Fitting a nanobody to a pyrophosphatase surface

How can a binder cover greasy side chains while also accommodating the charges beside them? That was the problem at this largely helical site on a pyrophosphatase from Bailinhaonella thermotolerans, where target leucines and aromatic rings lay among glutamates, aspartates and lysines. All structures and changes in binding were computed, and none was confirmed by measurement.

Target sequence: MDVRTAQKLVMENKHAKGFNVTDVPLEVCLLQGEIAEFFTAWRTSEGDAAEELADVALYVLGLAGILNIDLAEQMEQKISKNAARVYERGANGVMYKTTPEQTSAEH

Starting nanobody: QVQLVESGGGLVQAGGSLRLSCAASGSIIRIRVMGWYRQAPGKQRELVAAIQRGGQTYYADSVKGRFTISRDNAKNTVYLQMNSLKPGDTAVYYCNLVGGPYDDEESYWGQGTQVTVSS

Computed backbone of the complex, before any changes:
């Protein structure tokens, strides 16, 4: 199942059942709570951490739907941007970010 | 089922304080977020403050530093302490409790309590 299909299914279920489809601060609070549930399940080895993490992902998709964001498109763009970002090793061995835009991306 | 009774509203002068209470009857074991909304005439209802089951809080920017949400688990009650009140805080305040699994969300609302802040 791809991200765009998952987001669509999440929003269809919210609309069909009258769940929150408008209130961004509330959805953020619910998402934050689910992250805490996941962390508790993982840290204590009690409950189902995998299921809690799935619920976290579903809240993120729901939030994207509430905000009318195509999350699949945004993830694809961000992944490509991150892959193109260039780091160089300085004289002290520390990696420094370079600016990969117009001098390197003349296409 | 959960029923909510709000109290503590009223008329207060600017700079004053009020404490709102929302008492829940019935089981709140599934409730994960307890909050206060407000709605002024001609405006959209907005979430003002919320507290999660684990104690984490949210505040709207317009009330941060002035309002404090808290709860008393023994009384199944959530409170909103409102300090340094301004005329712009005038609204009907609604208690809202939300919980249940992701795919079976439950939401309960109080009837609202009027807060009026005079200058």
């Amino acid at each position: 199942m791809d991200v765009r299909t998952a987001q669509k299914l999440v929003m269809e279920n919210k609309h069909a059942k009258g769940f929150n489809v408008t209130d961004v601060p509330l959805e953020v609070c619910l998402l934050q709570g689910e992250i805490a549930e996941f962390f508790t399940a993982w840290r204590t080895s009690e409950g189902d951490a995998a299921e809690e993490l799935a619920d976290v992902a579903l809240y993120v998709l729901g939030l994207a739907g509430i905000l009318n964001i195509d999350l699949a498109e945004q993830m694809e763009q961000k992944i490509s941007k991150n892959a193109a970002r260039v780091y160089e090793r300085g004289a002290n061995g520390v990696m420094y970010k370079t600016t990969p835009e117009q001098t390197s991306a003349e296409h | 089922q959960v029923q909510l009774v709000e109290s503590g509203g009223g008329l207060v002068q600017a700079g004053g304080s009020l404490r709102l209470s929302c008492a829940a009857s019935g089981s709140i074991i599934r409730i994960r977020v307890m909050g206060w909304y407000r709605q002024a005439p001609g405006k959209q209802r907005e979430l003002v403050a919320a507290i999660q089951r684990g104690g984490q809080t949210y505040y709207a920017d317009s009330v941060k530093g002035r309002f404090t949400i808290s709860r008393d688990n023994a009384k199944n009650t959530v409170y909103l302490q409102m300090n340094s009140l301004k005329p712009g805080d005038t609204a009907v305040y609604y208690c809202n409790l939300v919980g249940g699994p992701y795919d079976d969300e439950e939401s309960y609302w109080g009837q609202g309590t009027q807060v009026t802040v005079s200058s």

Numbering runs sequentially along each chain, without an antibody scheme. Initially, binder V33, L47, Y58 and V98 covered target P25, L26, C29 and L30, while binder R32 and R53 paired with target E34 and E37. Every mutation was in the binder, and each variant was built on and compared with the reference, the best design up to that point.

1. The first variant was R32K+V33E, predicted to be a far looser binder than the reference. In CDR1, R32 had formed a salt bridge with target E34, and V33 had rested on target L26, C29 and L30. No reliable pose emerged. Putting a carboxylate on that nonpolar patch was plausibly costly, although the lysine may have contributed.

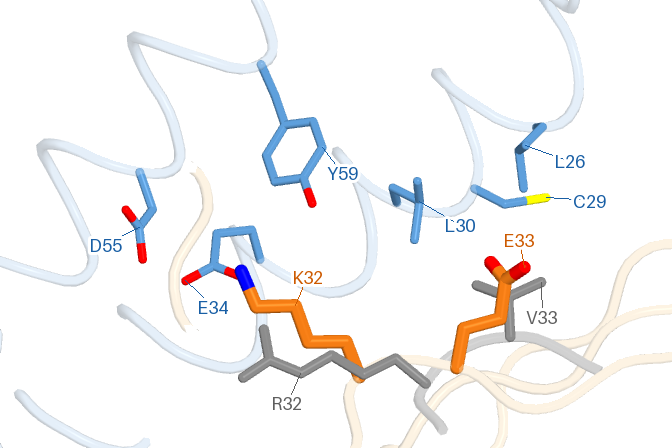
R32K+V33E near target L26, C29, L30 and E34, with old side chains gray, new ones orange and target residues blue. In every panel, a dashed line is a polar contact in that particular model; the description keeps to bonds found in a majority of the models.

2. Relative to the reference, R32H+V98W was predicted to bind worse. Its placement was uncertain. Histidine, short and mostly neutral, may have been a poor partner for target E34, or tryptophan too bulky where V98, in CDR3, had met target L26 and L30.

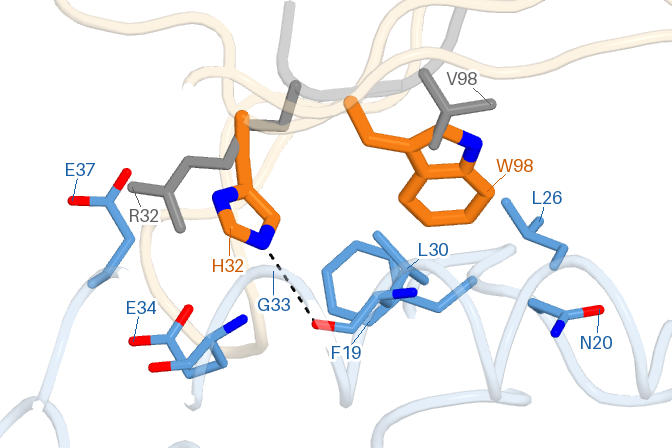
R32H+V98W near target L26, L30 and E34.

3. As for D103I+E105P, the binder ended up with weaker predicted binding. In CDR3, isoleucine only grazed target K17 and F19, as aspartate had. Proline stayed against target F19 but lacked the hydrogen bond from E105 to the target's N20 backbone, and binder V98 left target L26. Proline's rigidity may have distorted the loop.

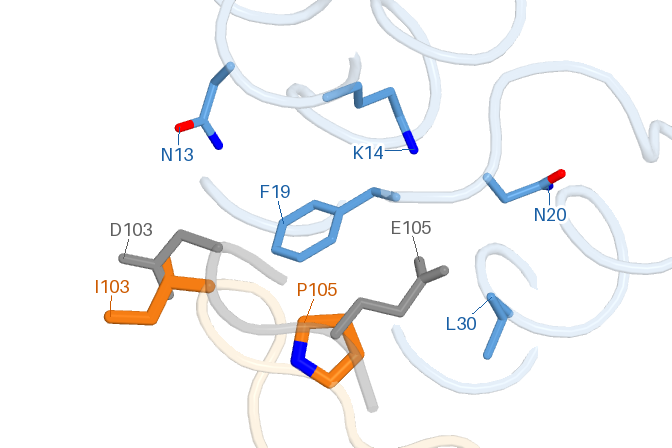
D103I+E105P near target N13, K14, F19 and N20.

4. Q52M+D103M was expected to bind more tightly, and became the reference. In CDR2, M52 traded hydrogen bonds to target Q32 and G33 for packing against both and C29. M103 reached target N13, K14 and F19, and its backbone bonded to K17. Binder E105 switched from target F19 and N20 to Y59. Flexible, nonpolar methionines probably fitted these surfaces better, though neither was tested alone.

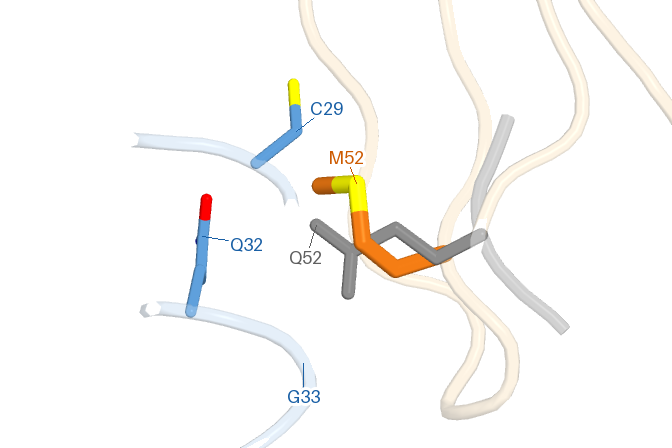
Q52M near target C29, Q32 and G33.

5. Compared with this reference, R53Y bound far worse in the prediction. The CDR2 arginine had paired with target E37, whereas tyrosine found no lasting contact, and the nanobody adopted a different pose. A rigid aromatic ring may have been hard to accommodate there.

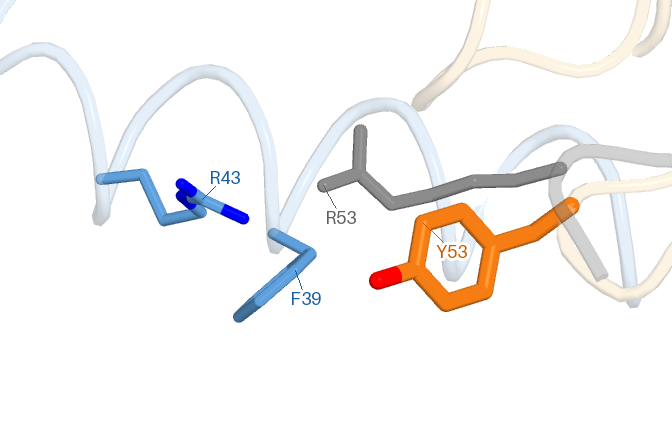
R53Y with target F39 and R43, the old binder overlaid on the new pose.

6. With R32Y, predicted binding fell. Arginine had formed a salt bridge with target E34 and both packed against and hydrogen-bonded to Y59. Tyrosine lay against target G33, E34 and E37 and hydrogen-bonded to E34, while binder R30 lost its salt bridge to target E37. A neutral ring apparently served this acidic patch less well.

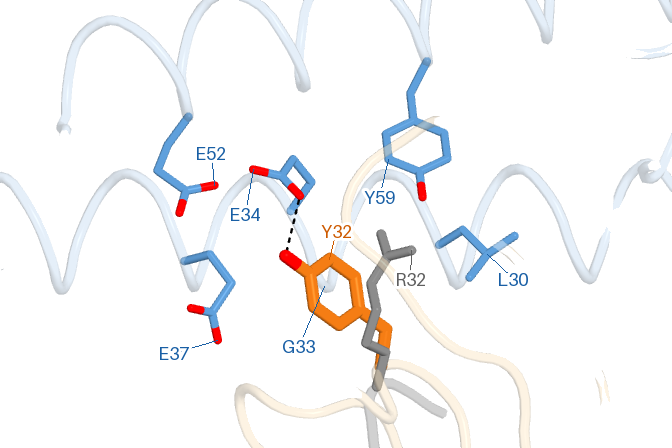
R32Y near target G33, E34, E37 and Y59.

7. Next came R53Y+Q56W, a far looser binder by prediction. It had no dependable pose. The arginine that paired with target E37 was gone, and CDR2 Q56 had only brushed target A36. Since R53Y alone had fared similarly, tryptophan's effect remained unclear.

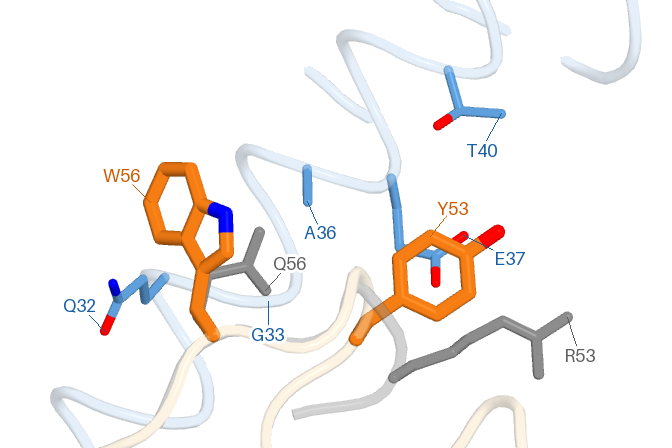
R53Y+Q56W overlaid on the earlier pose, near target Q32, A36, E37 and T40.

8. Against the reference, R53E was predicted to bind about the same, and was not kept. The salt bridge to target E37 became a pairing of like charges, while binder M103 took over target D55 and L58 from binder Y102. That rearrangement might have compensated, but the contacts offered no clear explanation. The salt bridge seemed dispensable.

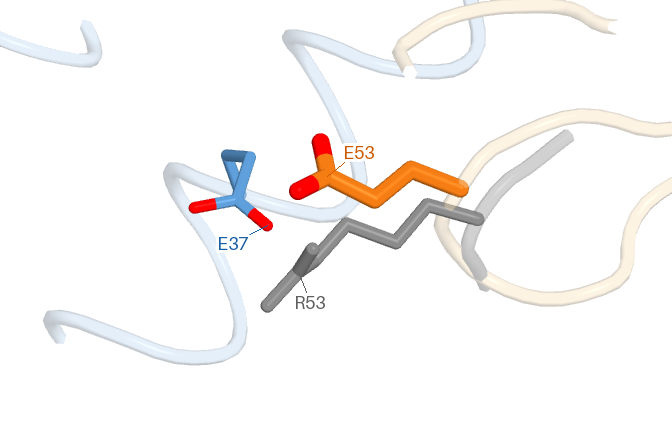
R53E beside target E37.

9. As for Y58R+E105P, predicted binding dropped sharply. Y58, in CDR2, had covered target P25 and C29, and E105 had hydrogen-bonded to target Y59. The variant could not be placed reliably. Either a charge on the nonpolar patch or a stiffened CDR3 could have been responsible.

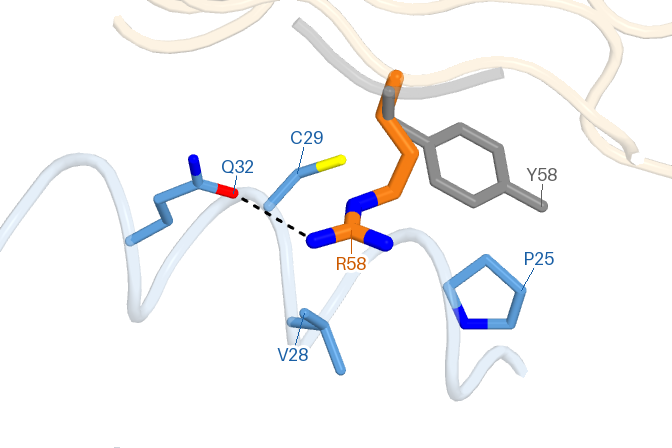
Y58R near target P25, V28, C29 and Q32.

10. R30E+A50V was modelled as a far looser binder. Again no pose was trustworthy. R30, in CDR1, had formed salt bridges with target E37 and E52, so reversing its charge plausibly brought repulsion. Valine also added bulk in CDR2, where A50 had just skimmed target C29.

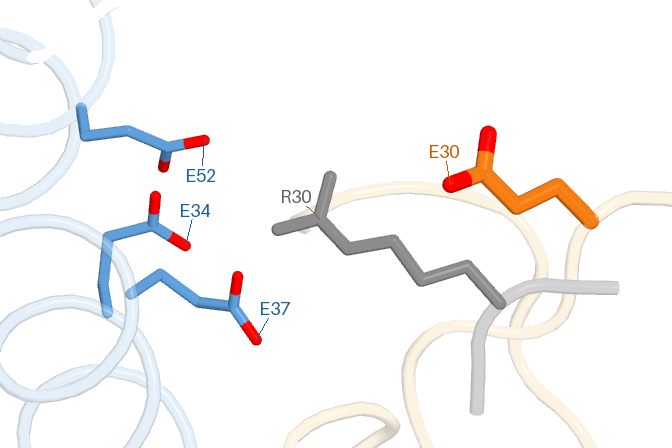
R30E near target E34, E37 and E52.

11. Relative to the reference, Y102I was predicted to bind better, and replaced it. Tyrosine in CDR3 had rested on target D55, L58 and Y59; isoleucine kept the last two and exchanged D55 for K14. Binder M103 gained target V10 and a backbone hydrogen bond to N13, while leaving F19. The smaller branched side chain may have let the loop settle more snugly.

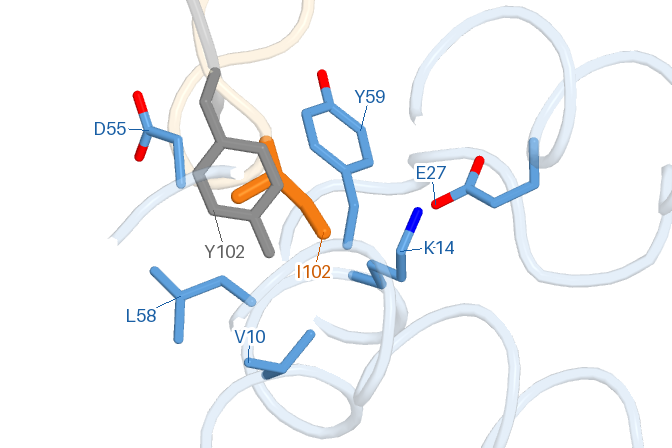
Y102I near target V10, K14, D55, L58 and Y59.

12. With D104E+E105Y, the binder ended up weaker in the prediction. Where D104 had grazed target F19, E104 packed against it and paired with K17. Y105 lay on target F19, N20 and L26, without glutamate's hydrogen bond to N20. Elsewhere, binder R32 lost its salt bridge to target E34, and binder V98 left target L30, so local gains perhaps came at the centre's expense.

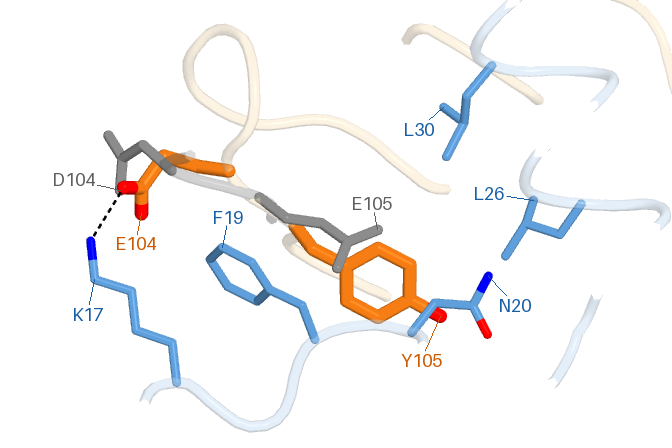
D104E+E105Y near target K17, F19, N20 and L26.

13. Y58M+E105W gave a far looser predicted binder. No credible pose was found. Methionine removed the ring covering target P25 and C29, while tryptophan put bulk where glutamate had met target F19 and N20. Either could have spoiled the fit.

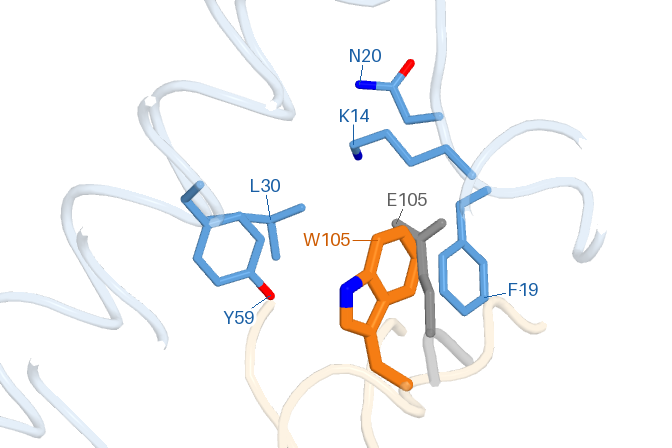
E105W near target K14, F19, N20 and Y59.

14. Compared with the reference, R53K+G100Q was expected to bind far worse. Lysine touched target E37 without arginine's salt bridge, and glutamine, like glycine, scarcely reached target Y59. Binder V98 lost target L26, and binder E105 its bond to target N20. Given the tolerance of R53E, losing a flexible CDR3 glycine was a plausible but unproven cause.

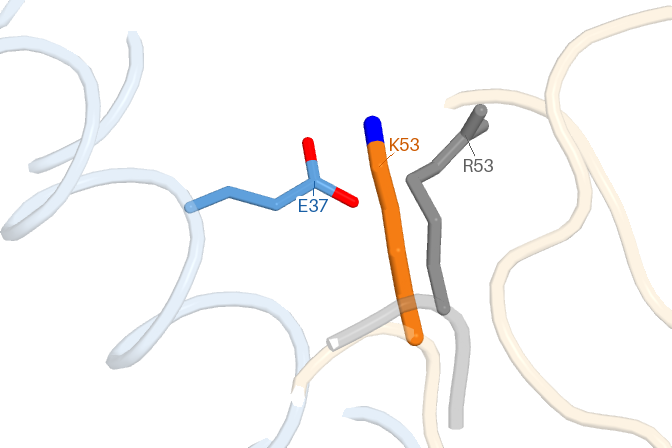
R53K beside target E37.

15. As for G54D+P101S, predicted binding improved, and both mutations were kept. In CDR2, D54 packed against target A36, where glycine had made no stable contact. S101 only brushed target Y59, much as proline had, but neighbouring I102 exchanged target K14 for V10 and gained a backbone hydrogen bond to Y59. Removing proline may have relaxed CDR3, though the two effects were not separated.

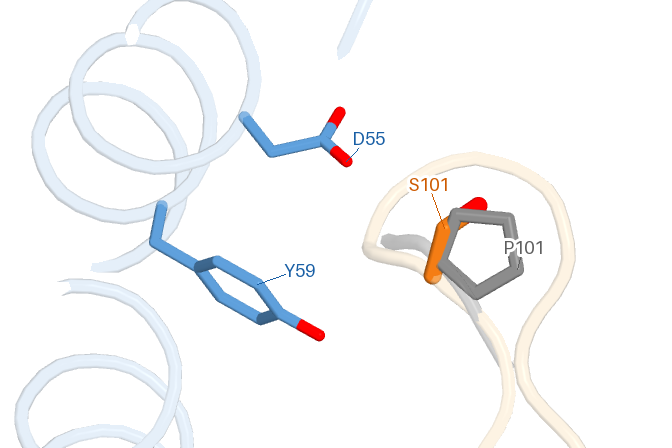
P101S near target D55 and Y59.

16. E105D made a looser predicted binder than the reference. Aspartate still touched target F19 and avoided glutamate's close approach to the like-charged target E27, but it lost the hydrogen bond to target N20. Binder R32 also lost its salt bridge to target E37. The shorter side chain probably lacked the necessary reach.

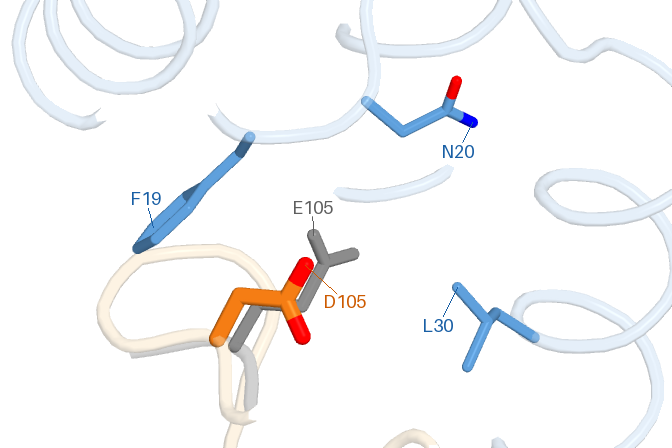
E105D near target F19, N20 and L30.

The best design was variant 15, carrying Q52M+G54D+P101S+Y102I+D103M. It had a confidently modelled interface and was predicted to bind far better than the starting nanobody.

Final sequence: QVQLVESGGGLVQAGGSLRLSCAASGSIIRIRVMGWYRQAPGKQRELVAAIMRDGQTYYADSVKGRFTISRDNAKNTVYLQMNSLKPGDTAVYYCNLVGGSIMDEESYWGQGTQVTVSS

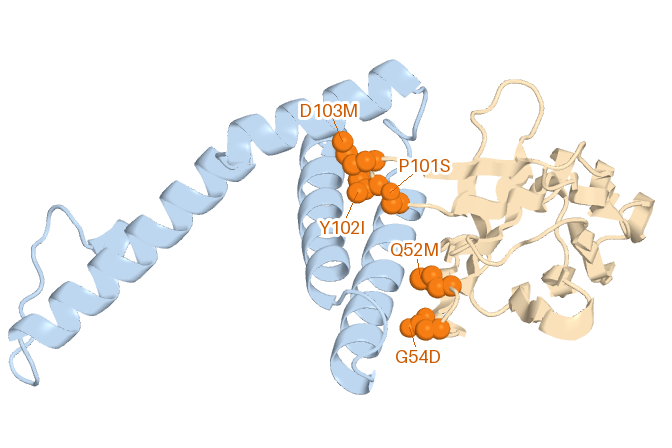
The final complex, with the target pale blue, the binder pale orange and side chains differing from the start as orange spheres.

So what did this target want? The predictions favored nonpolar cover over target P25, L26, C29 and L30, supplied by binder V33, L47, M52, Y58 and V98, with framework Y37 hydrogen-bonding to target D23. In CDR3 they favored aliphatic side chains: I102 against target V10, L58 and Y59, and M103 against target V10 and N13. Support for the methionines, and for D54 and S101, came only from paired mutations.

Among polar positions, they favored arginine at binder 32, facing target E34 and E37, and glutamate at binder 105, long enough to reach the target's N20 backbone. Binder 53 accepted arginine or glutamate, but tyrosine there was best avoided. More tentatively, since these mutations came in pairs, the predictions argued against charge on the nonpolar patch, an acid at binder 30, loss of the ring at 58, and extra bulk at 98, 100 or 105.